Researcher: The target is shikimate kinase from Candidatus Portiera aleyrodidarum.

Target sequence: MLYKNIILIGPMLSGKSTIGKNLSKIFNCNFYDIDNEIEKICGCKIYEIFLLEGEKSFRKRENKIIKDFYKKNGVIISTGGGSIIKFKNRKLLKNNNILIYLYTSVSYQIKRLDKIFNNRPLLKCYNYKKKLNKIFKIREPIYHYIADIIINTEKKIELIIKEIKKRIKFIENN

Starting minibinder: MKYSEEEAKEAAREFGEAVKKDDGREIVRLLKQTDFSDDQIGILMLLKKSGDSEEAAEAFLELLRQQNS

The predicted pose of the binder on its target:
């Protein structure tokens, strides 16, 4: 049973949802994906908000949902990769929560992206690699700085879950 | 939704043109006609942000072809 919330932060393709669902079963608690919660309230997909209303509108909604969720106790929450950019969100996420940064290198993100495109030669685009590197350079220092736990996800999920359990137990005993 | 090869090529052309014009409504319309996963849409949105409409169209086409295989 958890006293604090566990917050999973990290880039796209870091496995936040899969890991979060596994942890929720282990700790016998609820799992919430902030992006899914925004979609439920808005009645539309995240990309629609970005494309029709802009990023500022999305970040405003994101901040509002995070405000609602910090009041919960003993749940597992996955946040979108850009949620940590806004200082107000960082404050809320750090407040009496355990933040877990699910580290995934750009090369591993590309490896997972390549599998989505069935490794076809025509999809070796330098532009998306370049964009992922730019996102990493901006976000990784923030993830690293705010996290209580940093987990390398470039291994089997069983090992990831085992390490997370060990690290949480250590924090709760100190 | 399954696409014929010709339908896939036309949808991809339309998507690339919508990206080039930064036409958010058209992009939404085209994406709603697909069964793309959140990860697949995330990639397309990443390519859109880079401004490379040809790469965005190529990615869109490849994702539609995967739905047919």
């Amino acid at each position: 049973m958890l006293y604090k919330n566990i917050i999973l932060i990290g880039p796209m393709l870091s496995g936040k949802s899969t890991i979060g669902k596994n942890l929720s079963k282990i700790f016998n608690c609820n799992f919430y994906d902030i992006d899914n919660e925004i979609e439920k309230i808005c009645g539309c997909k995240i990309y629609e908000i970005f494309l029709l209303e802009g990023e500022k509108s999305f970040r405003k909604r994101e901040n509002k949902i995070i405000k609602d969720f910090y009041k919960k106790n003993g749940v597992i929450i996955s946040t979108g990769g850009g949620s940590i950019i806004k200082f107000k969100n960082r404050k809320l996420l750090k407040n009496n929560n355990i933040l877990i940064y699910l580290y995934t290198s750009v090369s591993y993100q590309i490896k997972r992206l390549d599998k989505i495109f069935n490794n076809r030669p025509l999809l070796k685009c330098y532009n998306y690699k370049k964009k992922l590197n730019k996102i990493f350079k901006i976000r990784e220092p923030i993830y690293h700085y705010i996290a209580d736990i940093i987990i390398n996800t470039e291994k089997k999920i069983e090992l990831i879950i085992k390490e997370i359990k060990k690290r949480i137990k250590f924090i709760e005993n100190n | 939704m399954k696409y014929s090869e010709e339908e896939a090529k036309e949808a991809a052309r339309e998507f690339g043109e919508a990206v080039k014009k930064d036409d958010g409504r058209e992009i939404v319309r085209l994406l709603k006609q697909t069964d793309f996963s959140d990860d697949q849409i995330g990639i397309l949105m990443l390519l859109k942000k880079s401004g490379d409409s040809e790469e965005a169209a190529e990615a869109f086409l490849e994702l539609l072809r995967q739905q047919n295989s």

Modeller: All structures and binding effects here are computed, not measured.

Researcher: Claim: the D52L variant and the starting design, our baseline, are predicted to bind about equally. True or false?

Modeller: False; it is predicted to bind worse. Binder Asp52, in the loop after helix 3, hydrogen-bonds to target Asn127. Leucine's side chain cannot, and it finds no lasting partner. The pose also changes, suggesting that this polar link helps position the binder.

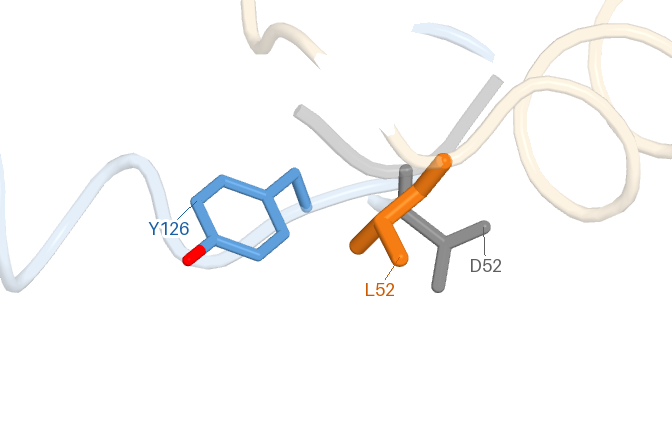
D52L near target Tyr126, with the old binder overlaid on the new pose, the old side chain gray, the new orange and target residues blue. Each close-up shows one of several predicted models, with close polar atoms joined by dashes; a bond that most other predictions lack is treated as absent in the text.

Researcher: How should G24R/E62M rank against the baseline?

Modeller: Above it in predicted binding, so both replacements carry forward. In helix 2, Gly24 only grazes target Leu51 and Leu52, whereas arginine lies against Leu51 and hydrogen-bonds to its backbone. In helix 4, Met62 gives up glutamate's salt bridge to target Arg120 but nestles against Phe117, Arg120 and Leu122. A flexible, nonpolar chain plausibly suits that patch, though neither replacement can be credited alone.

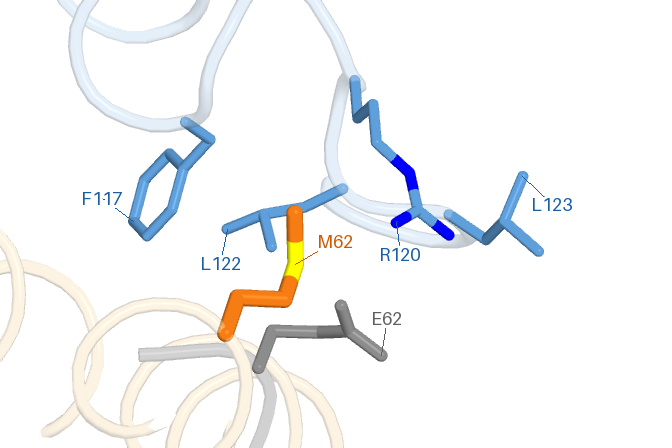
E62M with target Phe117, Arg120, Leu122 and Leu123.

Researcher: Does Q66A strengthen or weaken the modelled complex?

Modeller: It weakens it. Gln66, near the binder's C-terminus, hydrogen-bonds to the backbone of target Ile116. Alanine merely brushes Ile116 and Asn118, probably leaving this edge unanchored. Binder Ser50 and Asp52 also lose contacts with target Asn127 and Tyr128.

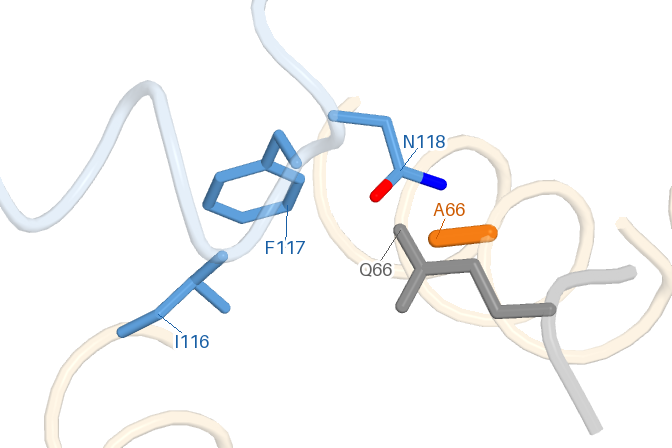
Q66A with target Ile116, Phe117 and Asn118.

Researcher: Is I43T/S50G predicted to be an improvement?

Modeller: No, a step backward. Both sit in helix 3. Ile43 meets target Leu113, Ile116 and Phe117; threonine trades Ile116 for Tyr128 and brings a hydroxyl into greasy surroundings. Gly50 loses serine's snug fit against target Asn127 and Tyr128 and may loosen the helix. Either could be responsible.

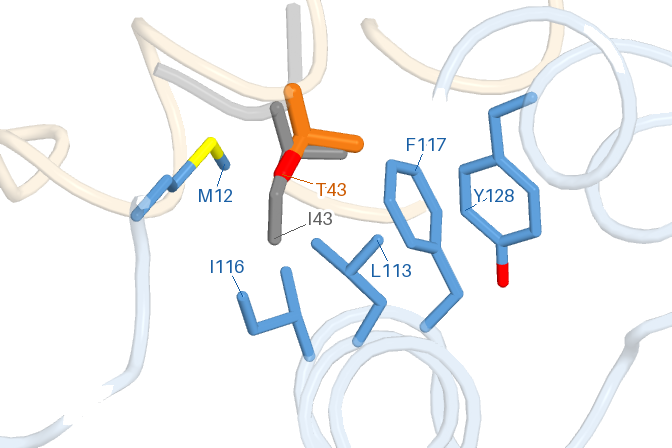
I43T with target Met12, Leu113, Ile116, Phe117 and Tyr128.

Researcher: Claim: I41V/M62W and the baseline bind about equally in the model. True or false?

Modeller: False; the variant is predicted to bind worse. Val41 in helix 3 keeps isoleucine's contact with target Tyr47. Trp62 touches target Phe117 and Asn118 but abandons Arg120 and Leu122, and binder Gln66 loses its hydrogen bond. The rigid ring may fit poorly, although the shorter valine could contribute.

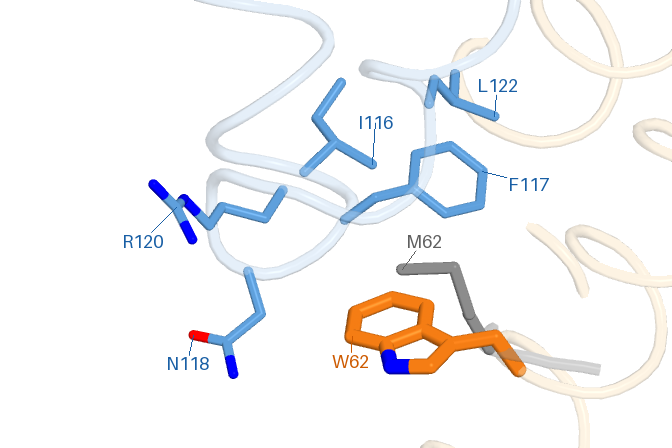
M62W with target Ile116, Phe117, Asn118, Arg120 and Leu122.

Researcher: Where does E55R/E58S rank?

Modeller: Far below the baseline in predicted binding. Glu55 in helix 4 lies along target Leu123, Lys124 and Cys125; arginine retains only Cys125. Ser58, like the glutamate before it, touches target Leu122. Removing acids and adding a positive charge near Lys124 may be unfavorable, but the replacements' effects cannot be separated.

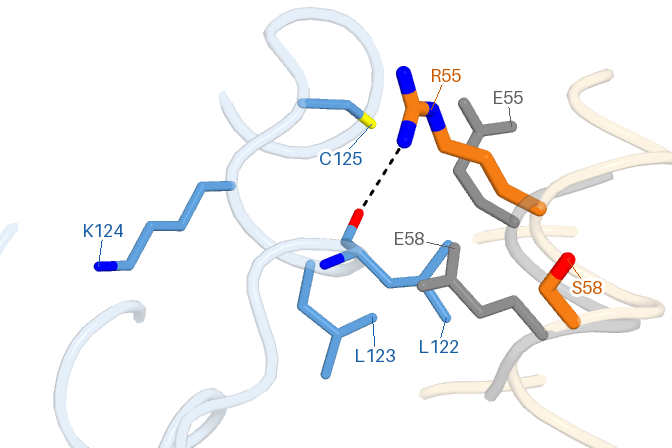
E55R/E58S with target Leu122, Leu123, Lys124 and Cys125.

Researcher: Does R25V/L47W strengthen or weaken the complex?

Modeller: It weakens it greatly in the prediction. Position 25 in helix 2 only skims target Leu52 either way. Leu47 in helix 3 rests against target Leu122 and Tyr128; tryptophan keeps Tyr128 but shifts toward Cys125 and Lys131. Binder Leu46 and Ser50 lose contacts too, so crowding by the ring is my suspicion, though it is not isolated.

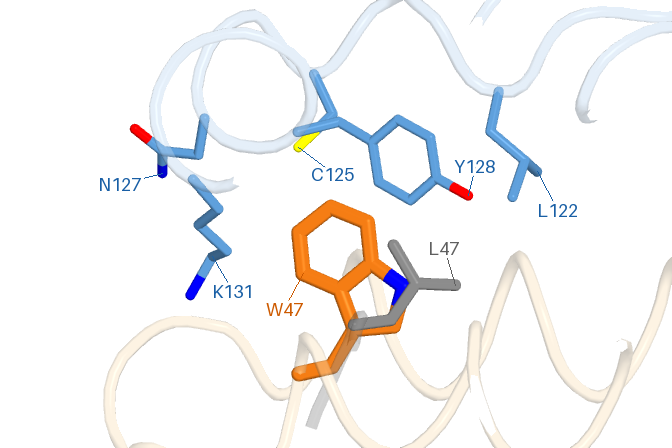
L47W with target Leu122, Cys125, Asn127, Tyr128 and Lys131.

Researcher: Is L46M expected to improve on the baseline?

Modeller: No, predicted binding falls. Leu46 in helix 3 fits against target Tyr128, Lys131 and Leu132. Methionine loses Lys131, and binder Ser50 slips from target Asn127 and Tyr128. Both side chains are hydrophobic, so leucine's branched shape seems to matter.

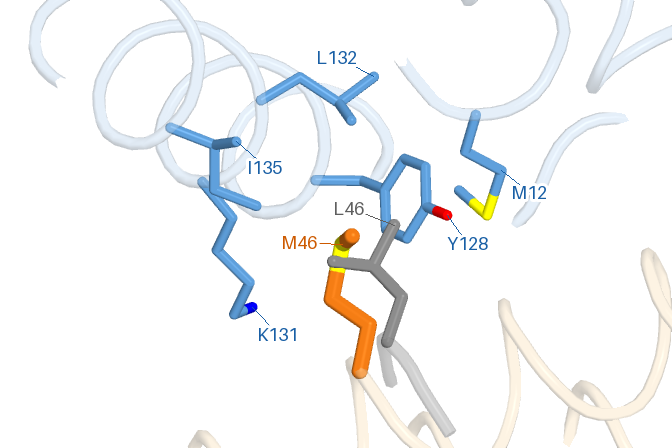
L46M with target Met12, Tyr128, Lys131, Leu132 and Ile135.

Researcher: Claim: I43V and the baseline are predicted to bind about equally. True or false?

Modeller: True, so the baseline stays. Valine holds target Leu113 and Phe117 while releasing Ile116, and binder Asp52 and Glu55 gain contacts elsewhere. Losing Ile116 is thus probably not enough to explain the earlier I43T/S50G result.

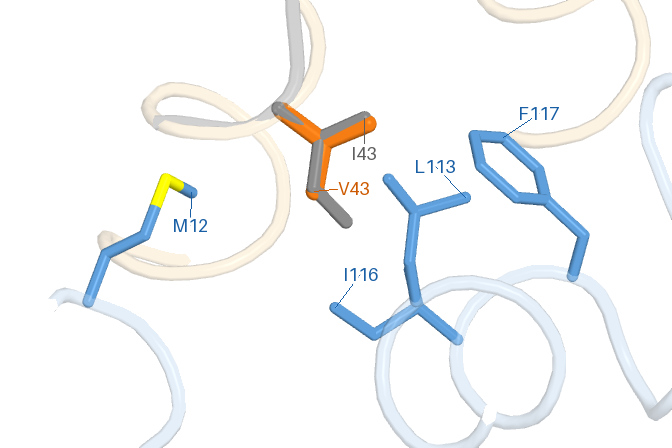
I43V with target Met12, Leu113, Ile116 and Phe117.

Researcher: How should D39E rank?

Modeller: Below the baseline in predicted binding. Binder Asp39 in helix 3 touches target Leu13, and the longer glutamate also reaches Ile116. Meanwhile, binder Ser50 and Asp52 lose contacts with target Tyr128. The extra length may nudge the helix, but the local contacts do not explain the drop.

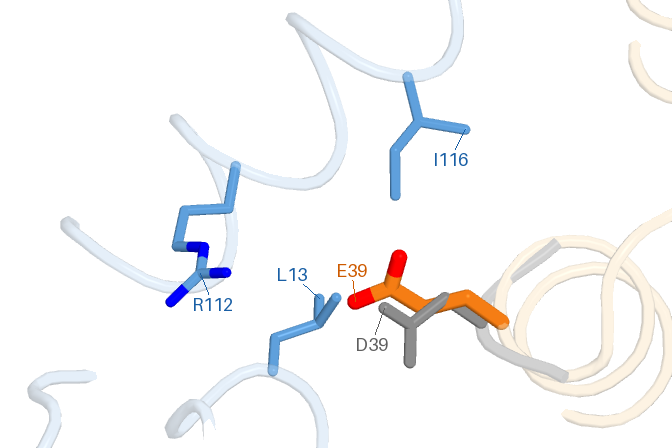
D39E with target Leu13, Arg112 and Ile116.

Researcher: Does R24W strengthen or weaken the modelled complex?

Modeller: It weakens it severely. Binder Arg24 rests on target Leu51 and hydrogen-bonds to its backbone. With tryptophan, no reliable binding arrangement emerges, so its contacts are unknown. A broad ring may be unable to substitute for arginine's slender, flexible reach.

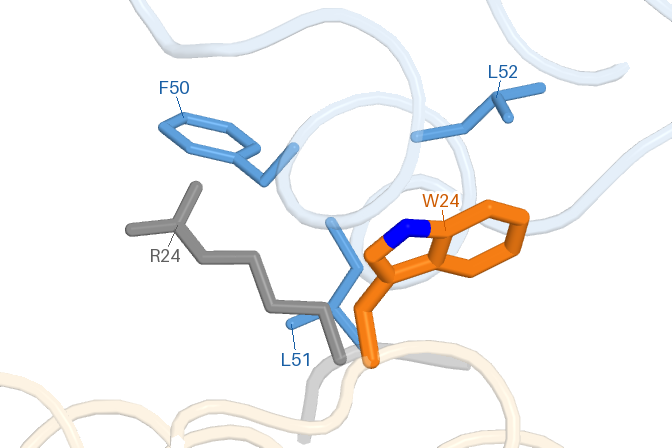
R24W with target Phe50, Leu51 and Leu52.

Researcher: Is D38R predicted to be an improvement?

Modeller: Yes, and it joins the baseline. Binder Asp38 in helix 3 sits near the like charge of target Glu39. Arginine forms salt bridges with target Asp33 and Glu39, leans on Asp35 and hydrogen-bonds to Asn36. Turning repulsion into attraction at this acidic patch likely explains the gain.

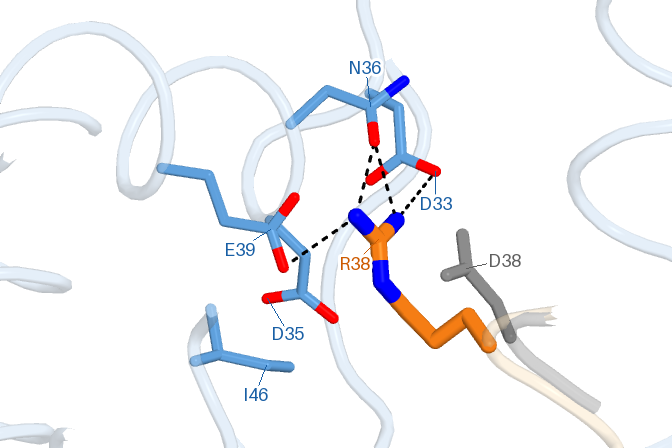
D38R with target Asp33, Asp35, Asn36, Glu39 and Ile46.

Researcher: Claim: A11M and this baseline are predicted to bind about equally. True or false?

Modeller: True, and it is not kept. Neither alanine nor methionine at this helix 1 position stays in touch with the target. Binder Arg24 loses its hydrogen bond to target Leu51, apparently at little cost.

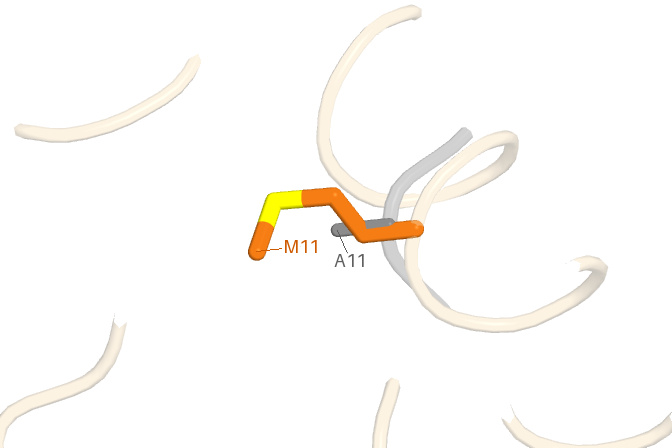
A11M, with no target residue close enough to draw.

Researcher: Where does K32R/I43V rank?

Modeller: Level with the baseline in predicted binding, so it is set aside. Arg32 in helix 2 loses lysine's close fit against target Glu48 but preserves their salt bridge and the backbone hydrogen bond with Tyr47. Val43 again keeps target Leu113 and Phe117 without Ile116. The essential chemistry seems conserved.

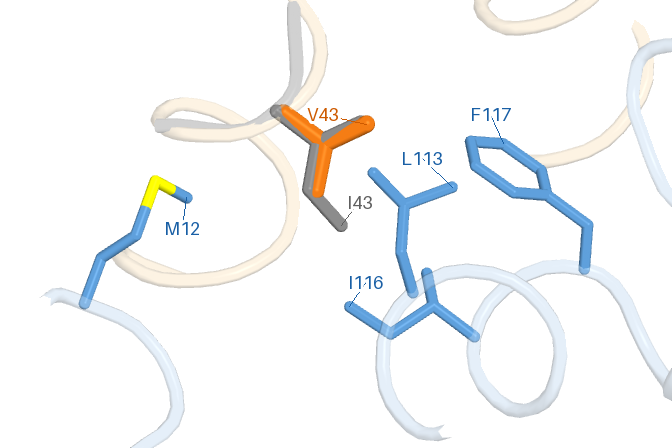
I43V with target Met12, Leu113, Ile116 and Phe117.

Researcher: Does K49R/E58N strengthen or weaken the modelled complex?

Modeller: Neither, so the baseline stands. Lys49 in helix 3 grazes target Lys131, and arginine adds only a faint touch on Ile135. Glu58 now just skims target Lys124, as asparagine does Leu122. Both positions appear peripheral.

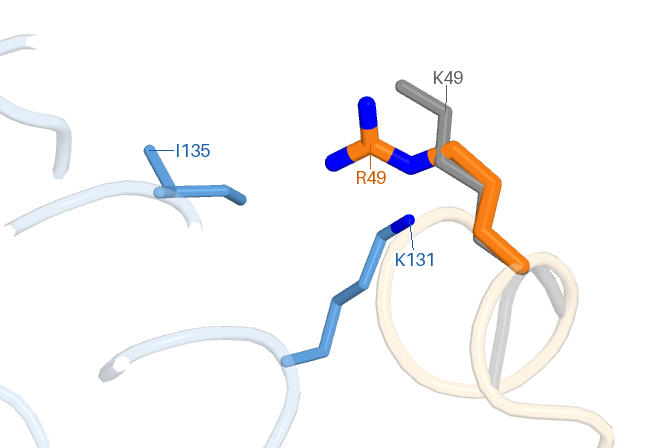
K49R with target Lys131 and Ile135.

Researcher: Is K32R/K49Q predicted to be an improvement?

Modeller: No, roughly equal, and it is not adopted. Binder Arg32 again maintains the links to target Tyr47 and Glu48. Gln49 brushes target Lys131 as lysine does, suggesting that the charge there matters little.

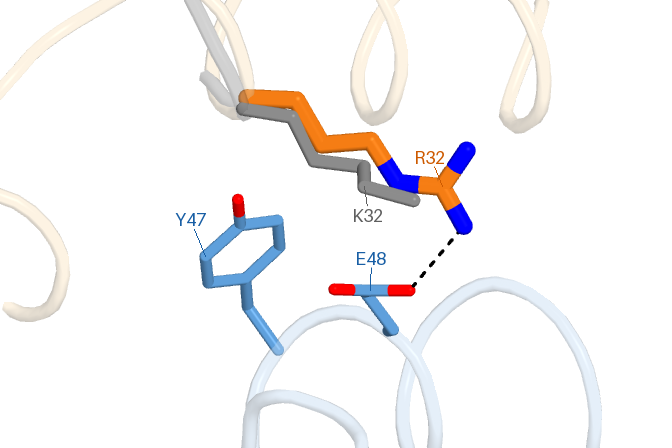
K32R with target Tyr47 and Glu48.

Researcher: Which design is best overall?

Modeller: G24R/D38R/E62M, which is predicted to bind better than the start, with a confidently modelled interface.

Final sequence: MKYSEEEAKEAAREFGEAVKKDDRREIVRLLKQTDFSRDQIGILMLLKKSGDSEEAAEAFLMLLRQQNS

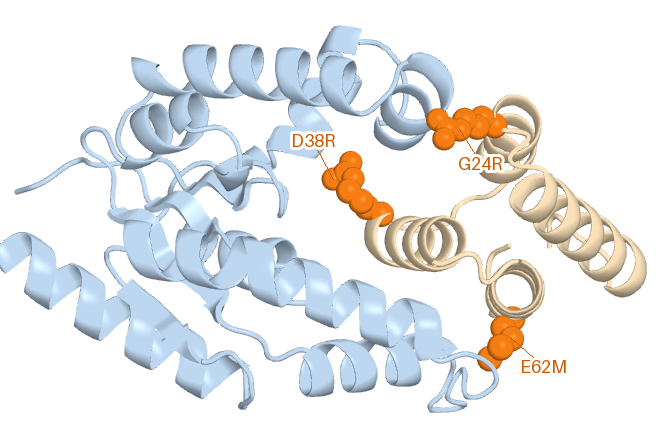
The final complex, with the target pale blue, the binder pale orange and side chains that differ from the start as orange spheres.

Researcher: What does this target want from a binder?

Modeller: The predictions favor well-fitted hydrophobic side chains surrounded by polar anchors. Binder Ile27, Val28, Leu31, Ile41 and Met45 cover the target's Tyr47 and Leu51 patch. Binder isoleucine or valine at 43, with Met62 and Leu63, meets target Phe117, while leucines at 46 and 47 meet target Tyr128.

Around these, they favor binder Arg38 facing the acidic patch, lysine or arginine at 32 for target Glu48, and Arg24 against target Leu51. Binder Asp52 and Gln66 supply hydrogen bonds, and Asp39, Ser50 and Glu55 are best retained. Positions 11 and 49 appear tolerant.

They disfavor stripping the polar groups from binder positions 52 and 66, lengthening Asp39, methionine at 46 and tryptophan at 24. Tryptophan at 47 or 62, threonine at 43, glycine at 50 and arginine at 55 also look risky, though each appears only alongside another replacement.